Single substitutions in a minibinder against a Corynebacterium YbjN domain-containing protein

The target was a YbjN domain-containing protein from Corynebacterium.

Target sequence: MPQSPTAHDPNDIQEFNLDAVAGILQDEKLDYRIDEHDGEKVIRTGFINAAISFILLDGSLTMEAMWRGAPSTDAAAQVLAATNEWNLTQFAPTIRFFELNEGTLAINALRHVVVSAGMSHNQVGSYVMSSIESAVQCFEWLEQQFPDLVTWKDEHHDH

Starting binder sequence: MEKEIKKELDELADEAVKLVRKIDKEGKKDAEIKNFLKIMSSAKSKNAAELILIFELRFGMMSYSGWDDYPEFKEILDKKFELQKRLKS

A model of the two together, with the target as the first chain:
């Protein structure tokens, strides 16, 4: 890959800030918005099955993805078994579940990277894209475990 | 329209697999290649929206790991962006 005469080496380590994540998303033509939560910047993006946030806190960059499926609390044993299976067999992301309200569970995926020593452009790009990919793959795996919860596709397309 | 785009996406997936196998002569990218092929093996079972998302994420990631050095990869990216635009229009 040729470098522009005025550009930095994409492998040079630079001080990290959250705007670098937005830059990757913009370069990849993925929709995103910049929000604030308690005075801290949050980068949000989304896909048909996932709401995704990137948060920088205490030198750690975190991707948090919320799965669109919403199991009943009555299914807690099945959800616990599935989340344990994923976490025991997969390198990333780590998934957890918790009760929202109204007898409903939520499942989210987490991935962390320490950025206090800085990151290169390529490291940021790799982290952002691999974290999103792994979360989407994880949630597609959940959809195979809980096919009855998948209400947002199939029924209006070509079948 | 979506069926036409899906057919073109399937053809692009085949083109991408062909490129990756051609370049994987020494196995230096073994894990990345294996993950790519695993992901692409399910391409025919995906609808157009699912498959374009797979391409966005996988080809995006490859751009940060040196695949931009290959002109054939740049062609695949161009085709992917054109199909992405048509699907979202």
């Amino acid at each position: 890959m040729p470098q522009s005469p005025t550009a930095h080496d994409p492998n040079d380590i630079q001080e990290f800030n959250l705007d670098a994540v937005a830059g990757i998303l913009q370069d990849e033509k993925l929709d995103y918005r910049i929000d604030e939560h308690d005075g801290e910047k949050v980068i949000r993006t989304g896909f048909i099955n996932a709401a995704i946030s990137f948060i920088l806190l205490d030198g750690s960059l975190t991707m948090e993805a919320m799965w669109r499926g919403a199991p009943s609390t009555d299914a807690a044993a099945q959800v616990l078994a599935a989340t344990n299976e994923w976490n025991l067999t997969q390198f990333a992301p780590t998934i957890r579940f918790f009760e929202l309200n109204e007898g409903t569970l939520a499942i989210n995926a987490l991935r962390h990277v320490v950025v206090s020593a800085g990151m290169s452009h390529n490291q940021v790009g790799s982290y952002v894209m691999s974290s999103i990919e792994s979360a989407v793959q994880c949630f597609e795996w959940l959809e195979q475990q809980f096919p009855d919860l998948v209400t947002w596709k199939d029924e209006h397309h070509d079948h | 329209m979506e069926k036409e785009i899906k057919k073109e996406l399937d053809e692009l997936a085949d083109e991408a697999v062909k490129l990756v196998r051609k370049i994987d002569k020494e196995g230096k990218k073994d894990a990345e290649i294996k993950n790519f092929l695993k992901i692409m093996s399910s391409a025919k079972s995906k609808n157009a929206a699912e498959l374009i998302l797979i391409f966005e994420l996988r080809f995006g990631m490859m751009s940060y790991s040196g695949w931009d050095d290959y002109p054939e990869f740049k062609e695949i990216l161009d085709k992917k962006f054109e199909l992405q635009k048509r699907l979202k229009s």

All structures and effects on binding were computational predictions, and none was measured.

1. For this binder, Leu57Ile was predicted to hinder binding severely. In the parent sequence, Leu57 of helix 3 lay against target Ile132, Glu133 and Val136, whereas the variant had no reliably modelled binding position. Isoleucine matches leucine in size and hydrophobicity, which points to shape as the cause: its branch next to the backbone may fit this surface poorly and is less favorable in a helix.

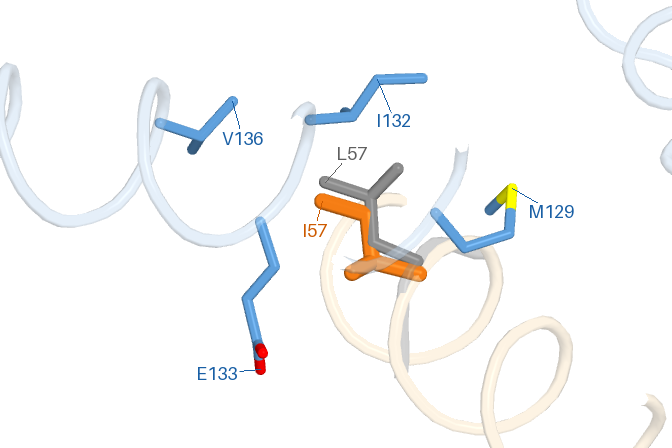
Leu57Ile with target Met129, Ile132, Glu133 and Val136, showing the old side chain in gray, the new one in orange and target residues in blue. Each close-up shows one of several predicted models, with close polar atoms joined by dashes; some don't hold up in repeat predictions, and the text doesn't count them.

2. Met61Gln was expected to make a much looser binder. Met61, one turn further along helix 3, had rested on target Met129, Ser130 and Glu133, and with glutamine the docking became uncertain. The two side chains are similar in length, but burying an amide probably cost hydrogen bonds to water that this patch could not replace.

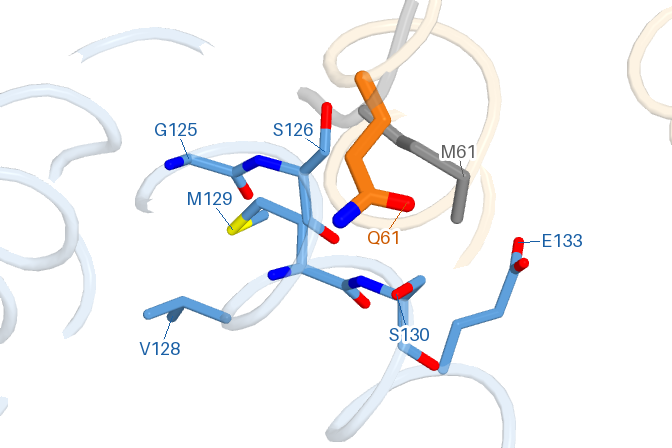
Met61Gln, overlaid on the parent pose, with target residues including Met129, Ser130 and Glu133.

3. Relative to the parent sequence, Arg58Tyr greatly weakened the predicted association. Arg58 of helix 3 had formed a salt bridge with target Glu133, and the variant could not be placed with confidence. An uncharged ring cannot form that ion pair, which likely contributed to the loss.

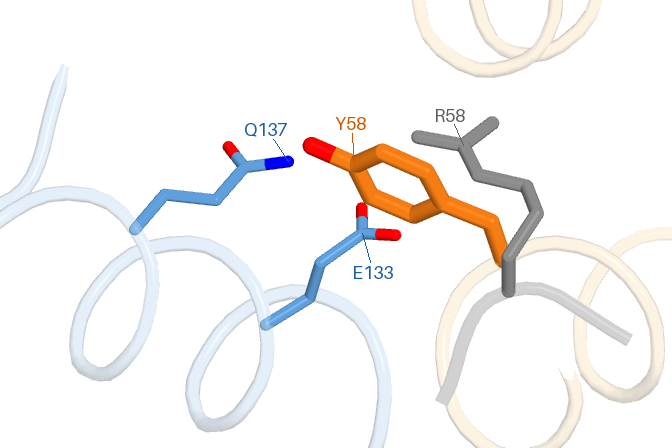
Arg58Tyr, overlaid on the parent pose, with target Glu133 and Gln137.

4. Introducing Glu56Leu sharply lowered the computed affinity. Glu56 of helix 3 had leaned against target Leu30, a loop residue, but no well-defined complex emerged with leucine. Although that neighbor is hydrophobic, the site may also require a polar tip that tolerates water or nearby backbone groups.

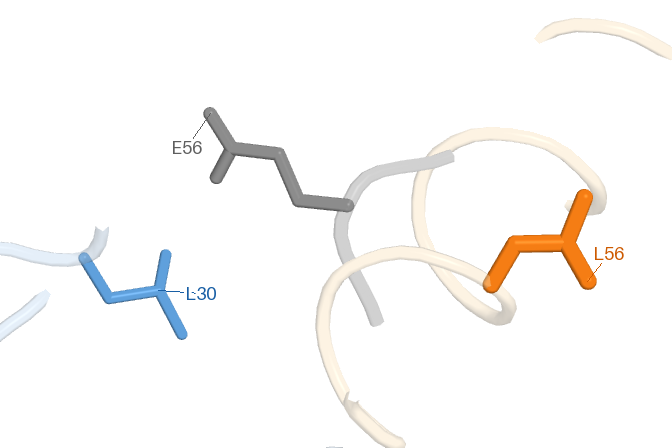
Glu56Leu, overlaid on the parent pose, with target Leu30.

5. Arg58Lys hindered predicted binding. Lysine kept the salt bridge to target Glu133 and also packed against it, while binder Phe81 gained a contact with target Glu28. These contacts did not explain the decline, though arginine's broader guanidinium group may pair better with a carboxylate than lysine's single amine does.

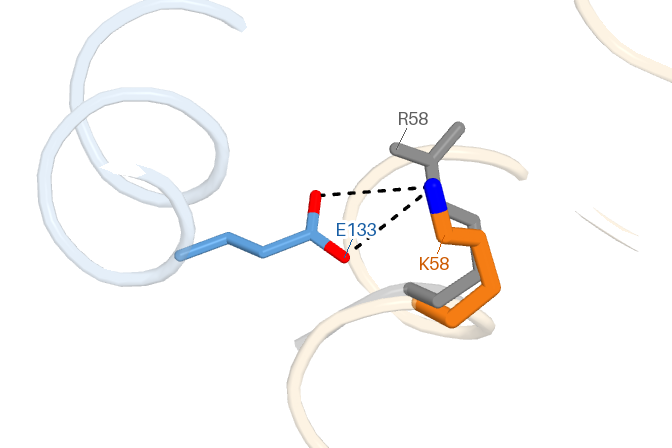
Arg58Lys with target Glu133.

6. Arg58Phe gave a far looser binder in the prediction. The salt bridge to target Glu133 was no longer possible, and the binder's placement was unresolved. Both aromatic residues fared worse than lysine, suggesting that positive charge supplied much of what this position needed.

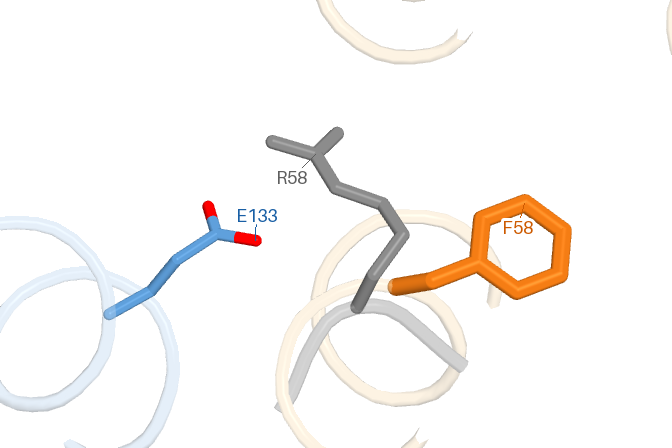
Arg58Phe, overlaid on the parent pose, with target Glu133.

7. Relative to the parent sequence, Glu56Gln strengthened the modelled association. Gln56 kept the contact with target Leu30 and added a hydrogen bond to the backbone of target Glu28, although binder Leu57 lost touch with target Val136. Unlike glutamate or leucine, glutamine can donate a side-chain hydrogen bond to a backbone carbonyl, which plausibly explained the gain. Removing the negative charge seemed insufficient alone, since leucine had also done that. The substitution was carried forward.

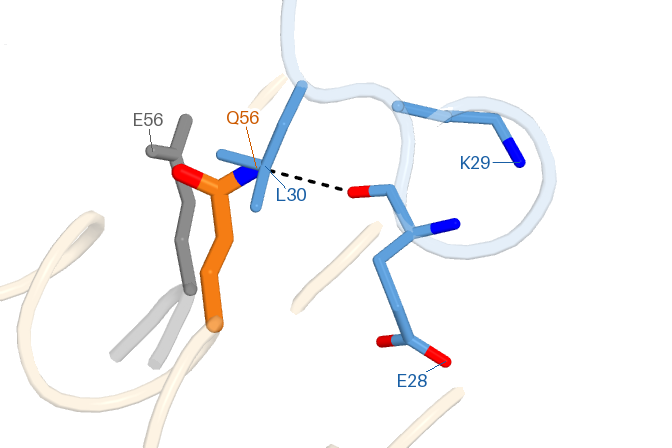
Glu56Gln with target Glu28, Lys29 and Leu30.

8. Introducing Leu57Tyr greatly lowered the predicted affinity. The parent's leucine sat against target Ile132 and Glu133, while the variant had no dependable bound arrangement. The large ring probably could not fit against the target helix. Together with the isoleucine result, this suggested a site sensitive to both size and shape.

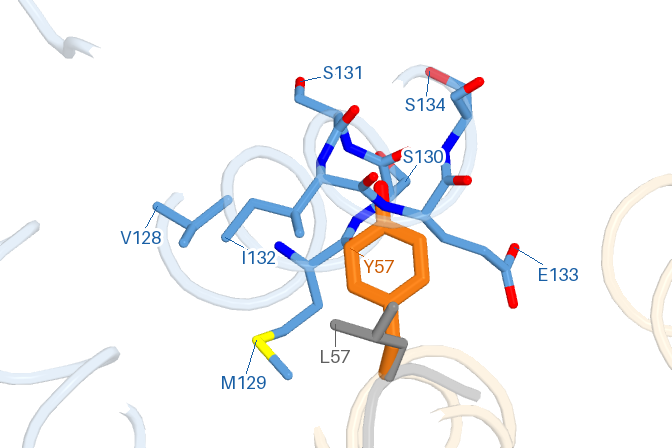
Leu57Tyr, overlaid on the parent pose, with target residues including Met129, Ile132 and Glu133.

9. For this binder, Tyr64Ala was predicted to hinder binding severely. Tyr64 of helix 3 had contacted target Ile24, Glu28, His121, Asn122, Gly125, Ser126 and Met129, and had hydrogen-bonded to Glu28. With alanine, the complex was poorly defined. A methyl group presumably left this pocket between target helices largely empty.

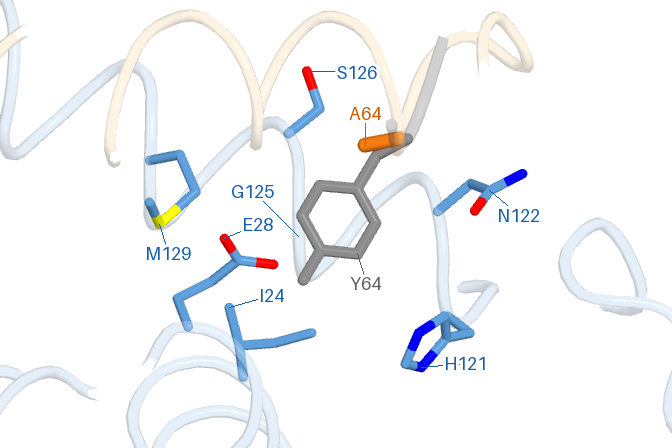
Tyr64Ala, overlaid on the parent pose, with target residues including Ile24, Glu28, His121 and Met129.

10. Tyr64Leu was expected to make a much looser binder. As with alanine, the tyrosine's contacts gave way to an uncertain docking. A medium-sized hydrophobic group thus appeared inadequate. The pocket may need the flat ring, the hydroxyl bond to target Glu28, or both, and these trials did not separate the two.

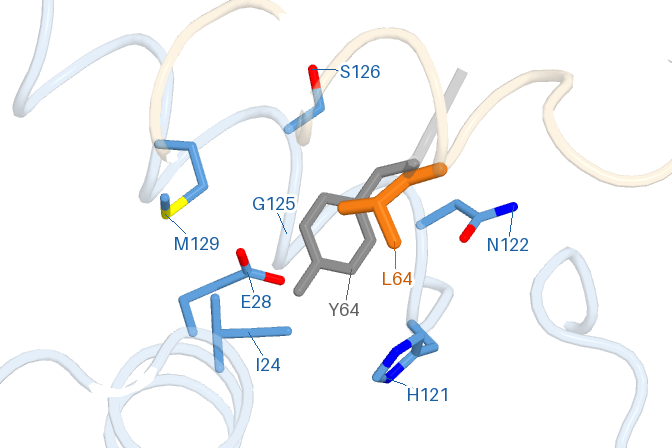
Tyr64Leu, overlaid on the parent pose, with target residues including Ile24, Glu28, His121 and Met129.

11. Relative to the parent sequence, Gln84Arg strengthened the predicted association. Gln84 of helix 4 had made no consistent contact with the target, whereas Arg84 hydrogen-bonded to the backbone of target Lys29. The longer side chain apparently bridged the gap to this loop, and its charge may have suited the adjacent target Asp27 and Glu28. Arg84 joined Gln56 in the parent sequence.

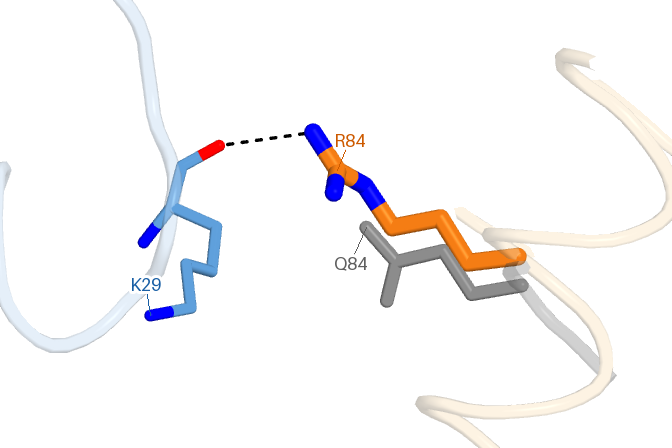
Gln84Arg with target Lys29.

12. Introducing Met61Gln into the updated parent sequence sharply lowered the computed affinity. Without the methionine against target Met129, Ser130 and Glu133, the binder again lacked a reliable position. The hydrogen bonds gained elsewhere apparently could not compensate for this packing.

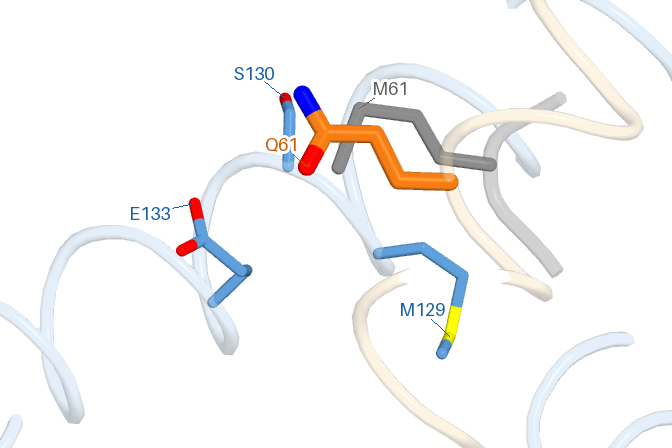
Met61Gln with target Met129, Ser130 and Glu133.

13. In this background, Arg58Lys hindered predicted binding. The salt bridge to target Glu133 persisted, but binder Gln56 lost its hydrogen bond to the backbone of target Glu28. That loss may have contributed, although lysine had also fallen short before Gln56 was present, implying a preference for arginine itself.

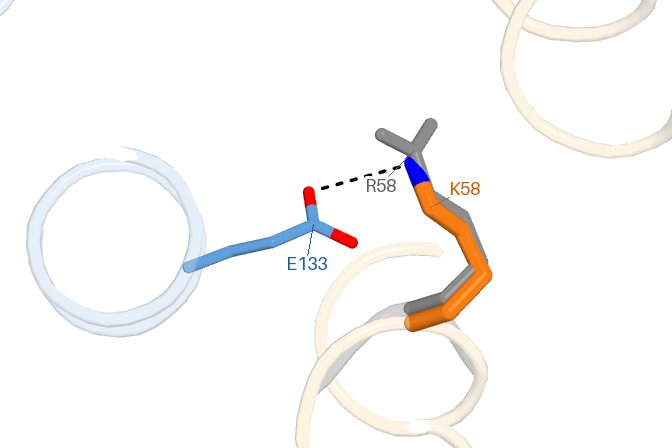
Arg58Lys with target Glu133.

14. Ile39His gave a far looser binder in the prediction. Ile39 of helix 2 had only grazed target Glu133 and Gln137, and histidine made no lasting target contact. Binder Lys46 lost its salt bridge to target Glu140, and binder Met61 lost contact with target Glu133. A new hydrogen bond from binder Gln56 to target Glu28 did not compensate, nor did packing of binder Leu57 and Arg58 against target Val136 and Glu133, respectively. These scattered changes suggested that Ile39 helped to position the binding face.

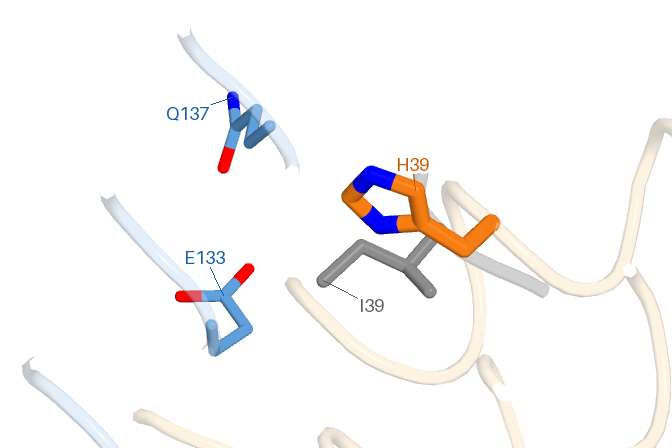
Ile39His with target Glu133 and Gln137.

15. Relative to the parent sequence, Arg58Phe greatly weakened the modelled association. The ion pair with target Glu133 was removed, and no trustworthy complex resulted. The charge therefore seemed necessary even with Gln56 and Arg84 present.

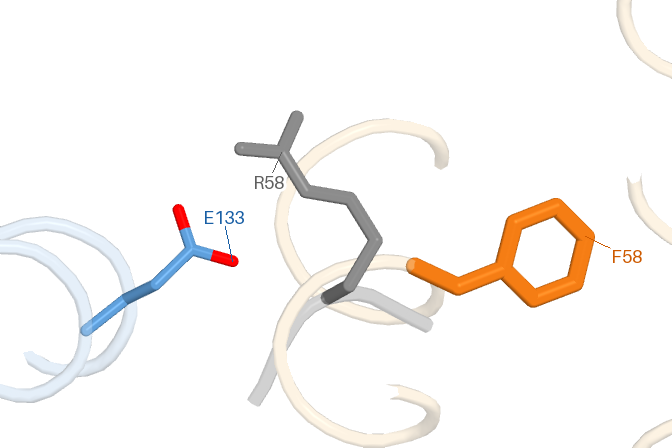
Arg58Phe, overlaid on the parent pose, with target Glu133.

16. Introducing Phe81Glu raised the predicted affinity. Phe81 of helix 4 had packed against target Lys29, which Glu81 only brushed. Binder Arg84 meanwhile exchanged its backbone hydrogen bond for packing against that lysine. The contacts did not clearly explain the gain, but glutamate may have attracted the lysine at a distance or helped to orient Arg84. The substitution was retained.

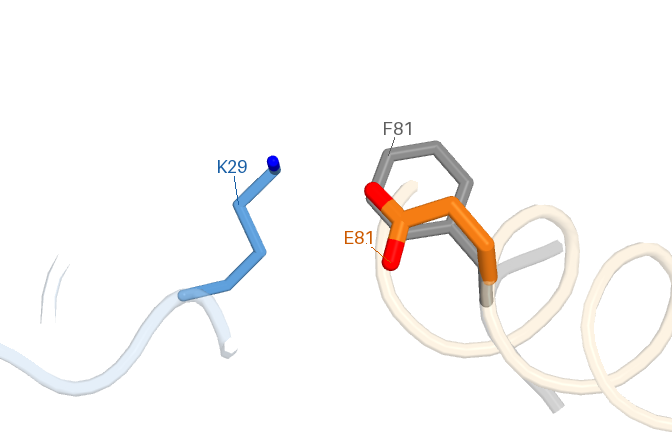
Phe81Glu with target Lys29.

The best design overall was Glu56Gln/Phe81Glu/Gln84Arg, which was predicted to bind far better than the starting design. In its confidently modelled interface, binder Gln56 hydrogen-bonded to the backbones of both target Glu28 and Lys29.

Final binder sequence: MEKEIKKELDELADEAVKLVRKIDKEGKKDAEIKNFLKIMSSAKSKNAAELILIFQLRFGMMSYSGWDDYPEFKEILDKKEELRKRLKS

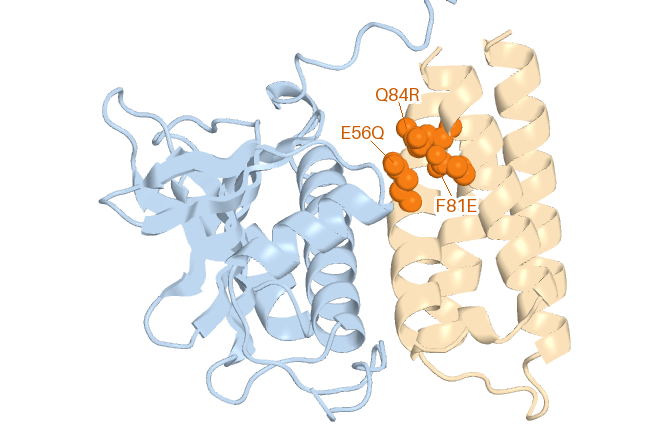
The final complex, with the target in pale blue, the binder in pale orange and the side chains that differ from the start as orange spheres.

Against this target, the predictions favored an interface carried by binder helix 3. This meant leucine at 57 and methionine at 61 against the target helix bearing Met129 and Ile132, arginine at 58 paired with target Glu133, and tyrosine at 64 filling the pocket beside target Glu28. Binder Lys46, Glu50 and Leu53 contacted target Glu140, Lys153 and Phe47, respectively, but were never varied. The predicted gains all arose around target Glu28 to Leu30, from a neutral hydrogen-bond donor at binder position 56, glutamate at 81 and arginine at 84. The predictions disfavored histidine at 39, leucine at 56, beta-branching or a bulky ring at 57, aromatic residues or even lysine at 58, a polar amide at 61, and smaller aliphatic side chains at 64.